Side-chain choices in a minibinder for ACP synthase

The target is ACP synthase from Cyanobacteriota, an enzyme that attaches a phosphopantetheine arm to acyl carrier protein. The binding site is a largely hydrophobic surface of β-strands and their neighbouring loops.

Target sequence: MLHQQIKGLGLDIIPIHRIARIVDRYDGETLNLIFTAKEIERCQSAKDSHQYYAICFATKEAVSKALGTGLVDIDWNDIEAEITPQSLIIHLYNQASYQAKKRDIQNWSANWCNWNQHILVQVIAL

Starting binder, 94 residues: DEIEEYVKKQDESLKEIAPETLEEIGKIVEEPTEEGLIKAAEILAELVKKNPRIDPLKVVLTIALEKGFSEEEIEKLAMSFLKAQVKYQQRKYQ

Structure prediction before any mutation:
Amino acid sequence: MLHQQIKGLGLDIIPIHRIARIVDRYDGETLNLIFTAKEIERCQSAKDSHQYYAICFATKEAVSKALGTGLVDIDWNDIEAEITPQSLIIHLYNQASYQAKKRDIQNWSANWCNWNQHILVQVIAL
Amino acid sequence: DEIEEYVKKQDESLKEIAPETLEEIGKIVEEPTEEGLIKAAEILAELVKKNPRIDPLKVVLTIALEKGFSEEEIEKLAMSFLKAQVKYQQRKYQ
Repeated sequence: MLHQQIKGLGLDIIPIHRIARIVDRYDGETLNLIFTAKEIERCQSAKDSHQYYAICFATKEAVSKALGTGLVDIDWNDIEAEITPQSLIIHLYNQASYQAKKRDIQNWSANWCNWNQHILVQVIAL
Repeated sequence: DEIEEYVKKQDESLKEIAPETLEEIGKIVEEPTEEGLIKAAEILAELVKKNPRIDPLKVVLTIALEKGFSEEEIEKLAMSFLKAQVKYQQRKYQ
């Protein structure tokens, strides 16, 4: 396996019902302040949309922790989660991409699971 | 009711782990140290080779929940265990 240097670690645990409340309360324009258009489209087409939204939300939190910045100087939409059957893929844009480059981050390893009605996301910046 | 059913479903993978092994992990979880968590990561990594349905993070956090850890304690333990998994992997490739 690759012996890449680990540049950051991030983890987030979020109750699915908290995200469900946000998603059910707000319209698409408001949700687009937190989620990218692609995330919204994918989550809305998923059978378990609230779970998918929770994965996206937790990914943004976990990545911001791994970057060491939090979400103060990075827009939520600068971090995009793509959920596939085999993986969780992270796309960075704008300021998030810049911060990753500053830390010499070239790749991400990301995983998620459902535990105790929570979504857990863990990321490794490589 | 629904919460109890959810807990029972999470409990199914724990039934596939030997009671002695669960007790060892439980002692580590009660007073986690870096080396203890690395040992737990090693134990669970070997179990995953035999049964890929086992999720090490779920096992650790379910044990912590059963021992009465708060949500804050569970989140801290989850991060510590992630770090331990990484250190176990690094030692494996030396």

At the start, binder helices 4 and 5 lie across these strands. Binder Lys58, Leu61, Thr62, Leu65 and Ile74 surround target Trp115, while binder Ala78, Met79 and Leu82 cover target Leu11. Each round makes one mutation in the current lead, the best design so far, and is judged against it. All structures and outcomes here come from computer prediction, not from laboratory measurement.

Round 1. Problem: What does Thr62→Ile, in binder helix 4, do? Solution: It is predicted to impair binding. Threonine hydrogen-bonds to target Trp115, whereas the isoleucine variant cannot be placed reliably on the target. A larger side chain with no hydroxyl may fit poorly beside that ring. The starting design remains the current lead.

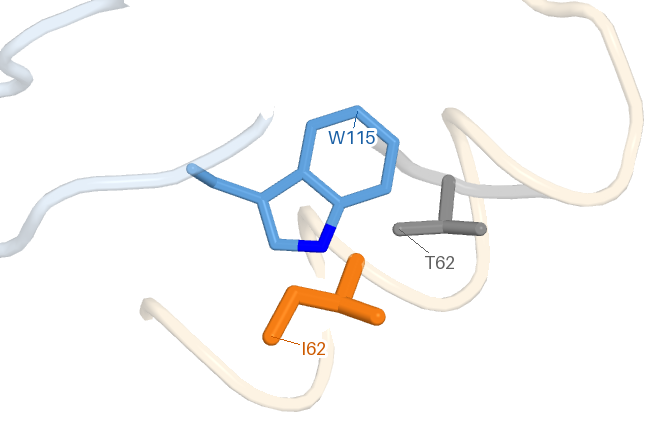
Thr62→Ile beside target Trp115, with the old side chain in gray, the new one in orange and the target in blue. Dashes in these pictures mark polar contacts in a single prediction; the text counts only contacts that most of the models share.

Round 2. Problem: How does Tyr93→Asp, at the end of binder helix 5, fare? Solution: Predicted binding is about the same, so Tyr93 stays. Its ring rests against target His3. The aspartate variant's position is uncertain, so contacts cannot explain why trading an aromatic ring for a short acid makes so little difference.

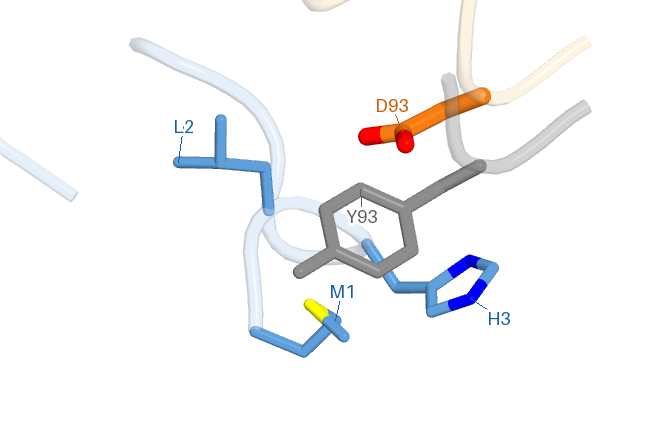
Tyr93→Asp with target Met1, Leu2 and His3.

Round 3. Problem: What follows from Arg53→Tyr, in a binder loop? Solution: The mutation is predicted to improve binding greatly, and the variant becomes the current lead. Neither side chain keeps a steady contact with the target, but the binder shifts. Its Ile3 now meets target Tyr52, Pro85 and Trp112. Its Glu75 leaves the like-charged target Asp12, also giving up contact with target Ile13 and a salt bridge to target Lys65. The benefit seems indirect, perhaps from new packing and less repulsion.

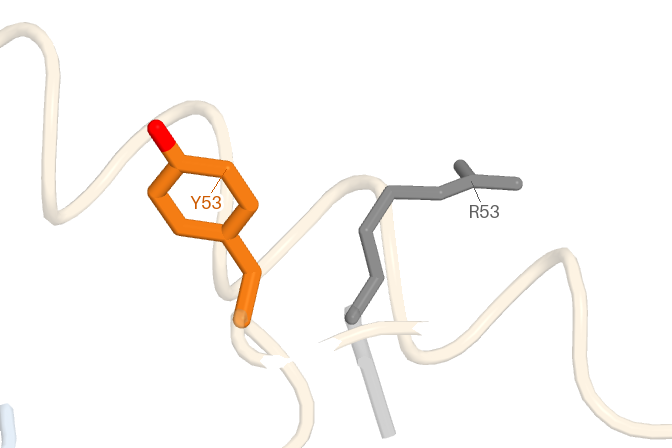
Arg53→Tyr, with no target residue near enough to draw.

Round 4. Problem: Does Val86→Met, in binder helix 5, change anything? Solution: It leaves predicted binding essentially unchanged and is not kept. Valine contacts target Ile6, and the longer methionine reaches target Ile124 as well. The cost of ordering a flexible side chain may offset the added hydrophobic contact.

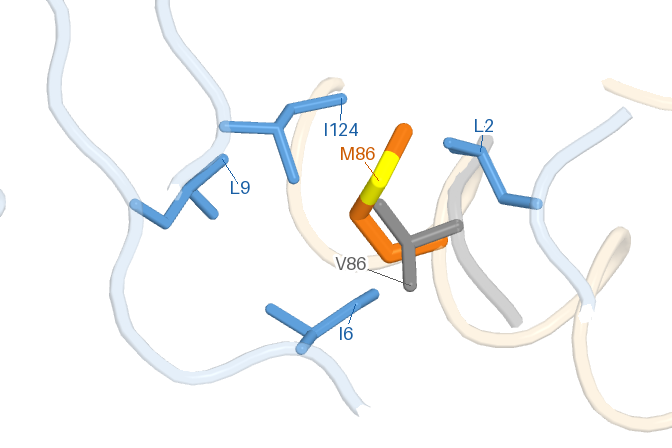
Val86→Met among target Leu2, Ile6, Leu9 and Ile124.

Round 5. Problem: What is the effect of Gln10→Phe, in binder helix 1? Solution: It is predicted to impair binding severely, so Gln10 stays. Glutamine only grazes target Cys113 and Asn114, and the phenylalanine variant finds no dependable binding position. A rigid, nonpolar ring may be hard to accommodate along this partly polar stretch of strand.

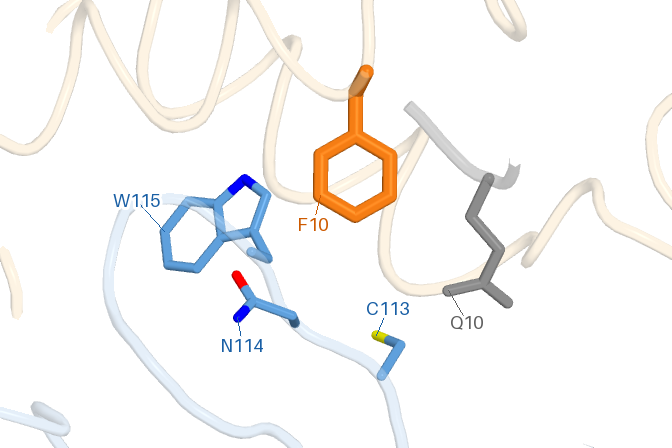
Gln10→Phe near target Cys113, Asn114 and Trp115, with the variant laid onto the earlier design's pose.

Round 6. Problem: What happens with Lys83→Phe, in binder helix 5? Solution: The change is predicted to impair binding and is dropped. Lysine brushes target Leu9, while phenylalanine sits firmly against it. That looks like a good hydrophobic match, so the contacts do not explain the loss.

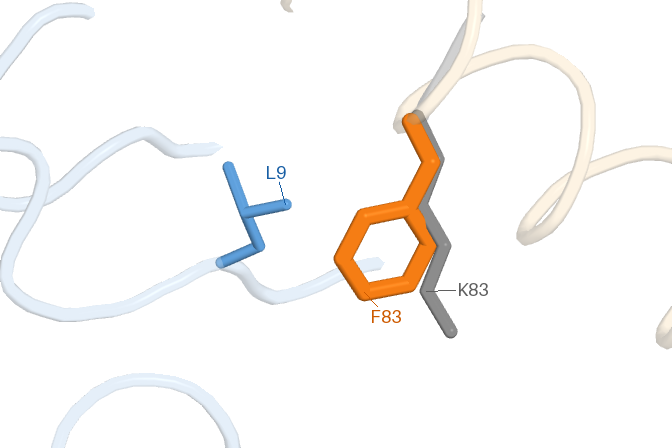
Lys83→Phe beside target Leu9.

Round 7. Problem: How does the design respond to Gln85→Leu, in binder helix 5? Solution: A large impairment of binding is predicted, and Gln85 is retained. Glutamine lightly touches target Gln122. With leucine the binder shifts, leaving the new side chain skimming target Trp76 and separating binder Gln89 from target Leu2. The polar amide may help hold the helix in register.

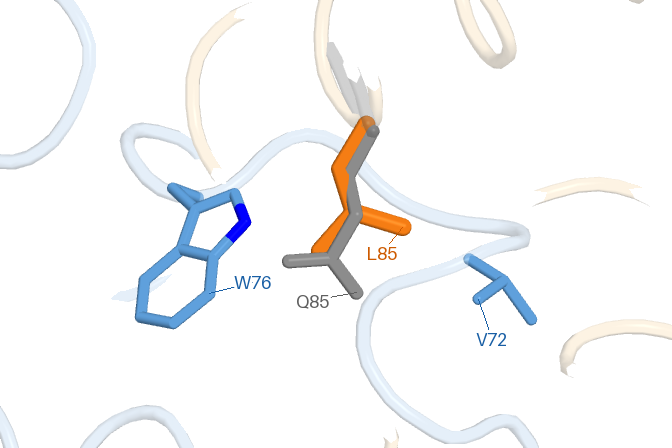
Gln85→Leu near target Val72 and Trp76, with the old binder laid onto the new pose.

Round 8. Problem: What does Leu57→Met, in binder helix 4, do? Solution: It is predicted to improve binding and joins the current lead. Both side chains lie against target Leu120, but the surrounding packing changes. Binder Ala78 and Leu82 take over from Met79 against target Leu11, binder Val86 reaches target Ile124, and binder Leu61 leaves target Leu120. Unbranched methionine may let the helices settle more comfortably on the strands.

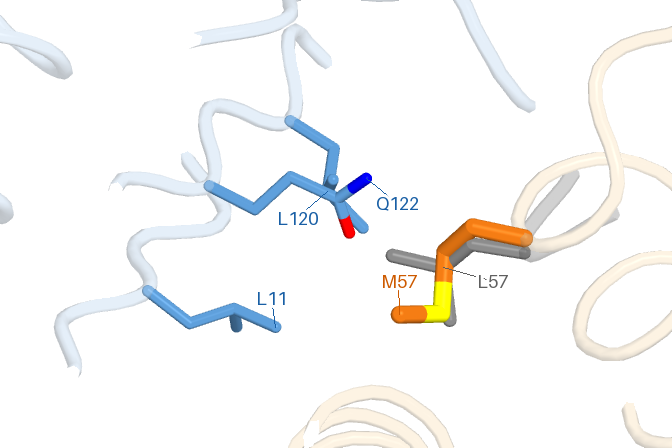
Leu57→Met with target Leu11, Leu120 and Gln122.

Round 9. Problem: How does Thr62→Glu, in binder helix 4, fare? Solution: Glutamate is predicted to impair binding, so threonine stays. Simple packing replaces the hydrogen bond to target Trp115, and binder Lys58 loses contact with that ring, although binder Leu82 gains target Leu9. Together with round 1, this suggests that the position suits a small polar residue better than a larger one, whether hydrophobic or charged.

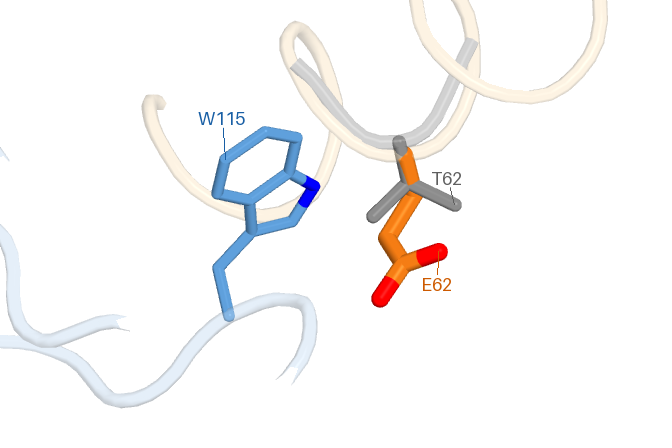
Thr62→Glu beside target Trp115.

Round 10. Problem: What comes of Gln90→Lys, in binder helix 5? Solution: Binding is predicted to be impaired, and the current lead stands. Glutamine makes faint contact with target Leu2 and Ile6, and lysine only with Ile6. A charge may be unwelcome near these nonpolar residues, though such marginal contacts are thin evidence.

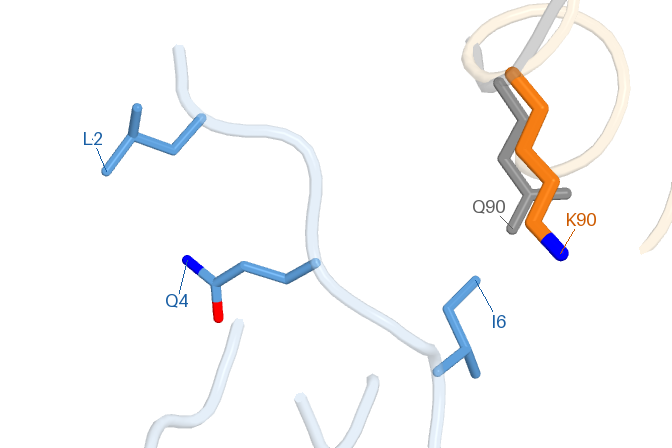
Gln90→Lys near target Leu2, Gln4 and Ile6.

Round 11. Problem: What is the effect of Val7→Ile, in binder helix 1? Solution: Predicted binding holds level, and Val7 stays. Both residues nestle against target Trp112 and Asn114. The extra carbon finds no new partner, so either branched hydrophobic side chain appears adequate.

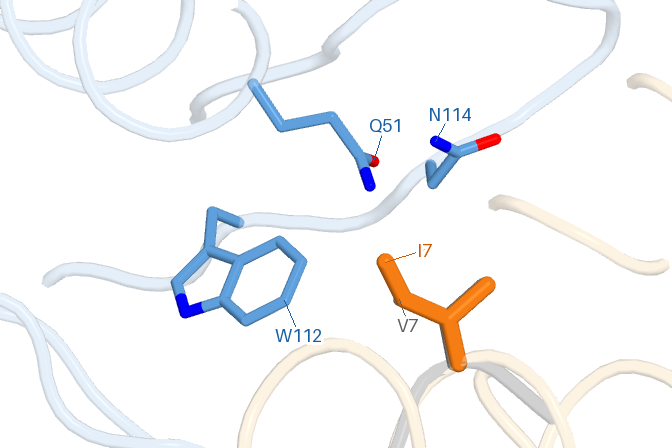
Val7→Ile with target Gln51, Trp112 and Asn114.

Round 12. Problem: What happens with Asp1→Tyr, at the binder's N-terminus? Solution: No real change in binding is predicted, and the mutation is not kept. Aspartate hydrogen-bonds to target Tyr52, whereas tyrosine merely brushes target Pro85. The hydrogen bond from binder Thr62 to target Trp115 also disappears. Neither bond seems essential, so the losses at position 62 may owe more to side-chain fit than to that bond alone.

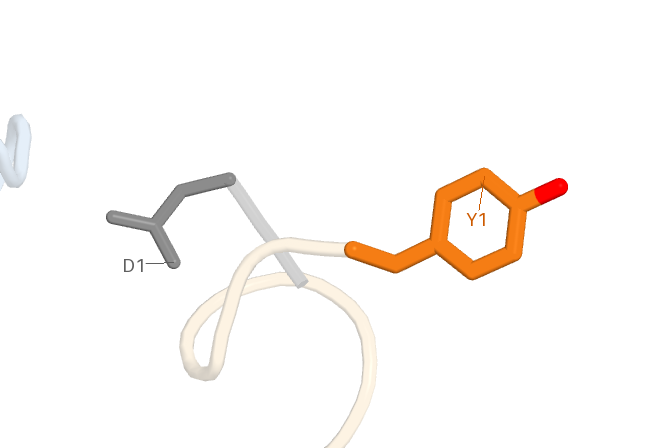
Asp1→Tyr, with the old binder laid onto the new pose and no target residue near enough to draw.

Round 13. Problem: Does Leu61→Phe, in binder helix 4, change anything? Solution: It is predicted to impair binding sharply, so Leu61 stays. Leucine presses against target Trp115, and phenylalanine adds target Ile13 and Leu120. However, binder Leu82 loses target Leu11, and binder Val86 loses target Ile124. The ring may act as a wedge, gaining local contact while lifting helix 5 from the strands.

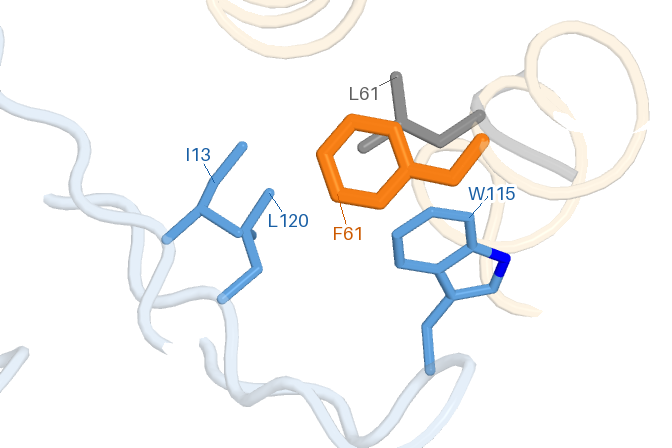
Leu61→Phe among target Ile13, Trp115 and Leu120.

Round 14. Problem: What follows from Asp55→Tyr, in the binder loop before helix 4? Solution: Predicted binding is much the same, and Asp55 remains. Aspartate hydrogen-bonds to target Asn111 and touches Cys113. Tyrosine preserves these interactions, adds a hydrogen bond to target Gln122 and lies along target Asn111 and Trp112. The contacts do not show why these additions bring no gain.

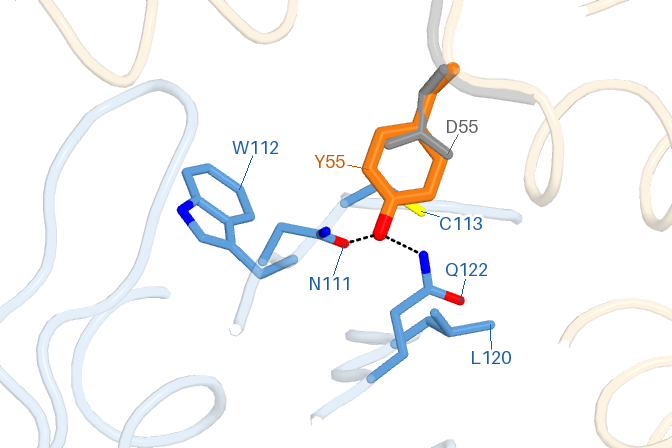
Asp55→Tyr with target Asn111, Trp112, Cys113, Leu120 and Gln122.

Round 15. Problem: How does Leu82→Phe, in binder helix 5, fare? Solution: This mutation is predicted to improve binding and is carried forward. Leucine contacts target Leu11 and Gln122, and phenylalanine extends that coverage to target Leu9 and Ile124. Binder Gln85 gains a hydrogen bond to target Gln122, while binder Val86 leaves target Ile6 and Ile124, and binder Gln89 leaves target Leu2. A broad ring spanning neighbouring hydrophobic strands, helped by the new bond, plausibly outweighs those losses.

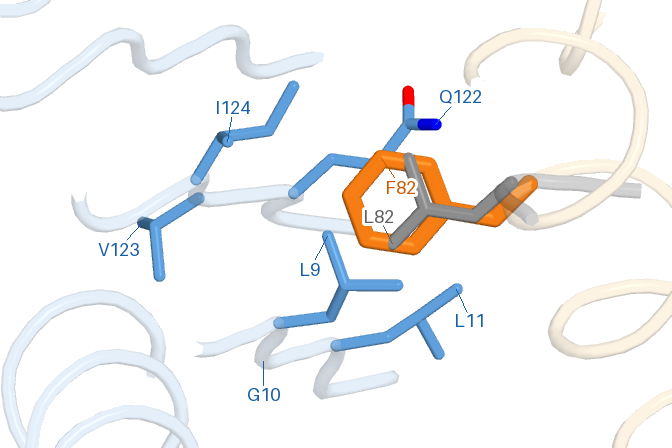
Leu82→Phe with target Leu9, Leu11, Gln122 and Ile124.

Round 16. Problem: What does Tyr6→Phe, in binder helix 1, do? Solution: It is predicted to be roughly neutral for binding, so Tyr6 stays. Removing the hydroxyl costs a hydrogen bond to the backbone of target Pro85 and contact with target Gln86. The ring still rests on target Pro85 and Trp112, which suggests that aromatic packing matters more here.

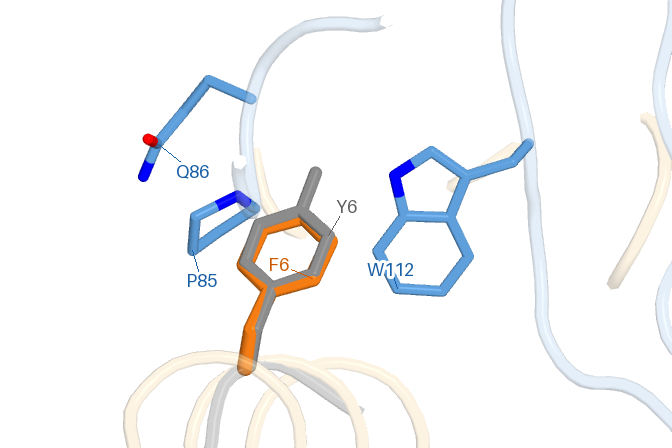
Tyr6→Phe beside target Pro85, Gln86 and Trp112.

Round 17. Problem: What comes of Met79→Asn, in binder helix 5? Solution: Predicted binding hardly moves, and the current lead stands. Either side chain only grazes target Leu11, which may be why a polar residue is tolerated. Elsewhere, binder Val86 gains target Leu9, while binder Glu2 and Ile3 lose target Pro85 and Gln51, respectively.

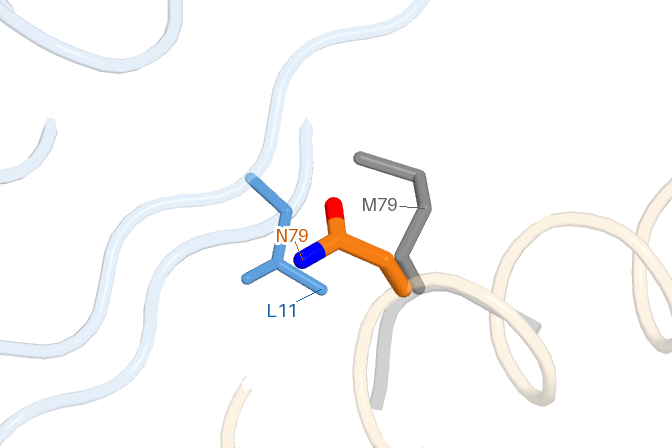
Met79→Asn beside target Leu11.

The best design overall carries Arg53→Tyr/Leu57→Met/Leu82→Phe. It is predicted to bind far better than the start, and its interface is modelled with confidence.

Final binder: DEIEEYVKKQDESLKEIAPETLEEIGKIVEEPTEEGLIKAAEILAELVKKNPYIDPMKVVLTIALEKGFSEEEIEKLAMSFFKAQVKYQQRKYQ

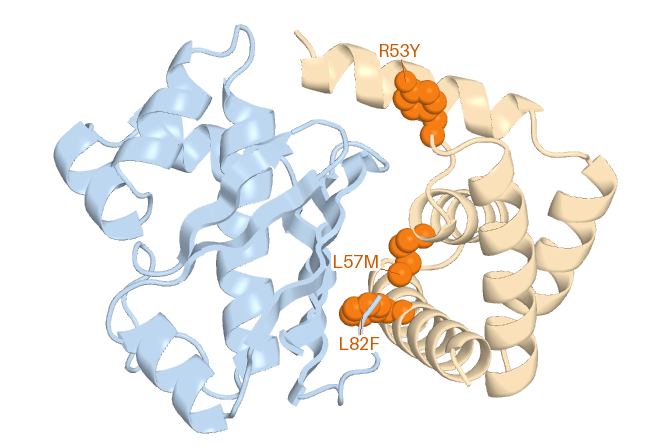
The final complex, with the target in pale blue, the binder in pale orange and the side chains that differ from the start as orange spheres.

The predictions favor a binder that covers the target's strands with well-fitted hydrophobic side chains. This means flexible Met57 against target Leu120, aliphatic Leu61, Leu65 and Ile74 around target Trp115, and small Ala78 beside aromatic Phe82 over the patch around target Leu11. In binder helix 1, branched residues at positions 3 and 7 and an aromatic ring at 6 gather around target Trp112. Tyrosine is favored at binder position 53, apparently through its effect on the pose.

Polar contacts complete the modelled interface: binder Asp55 hydrogen-bonds to target Asn111, binder Lys58 to the backbone of target Asn114, and binder Gln85 to target Gln122. The predictions also favor keeping binder Gln10, Thr62, Lys83 and Gln90. They disfavor phenylalanine at 10, 61 or 83, isoleucine or glutamate at 62, leucine at 85 and lysine at 90. Added contact alone is a poor guide on this surface, so a larger side chain is best judged by what it does to the whole interface.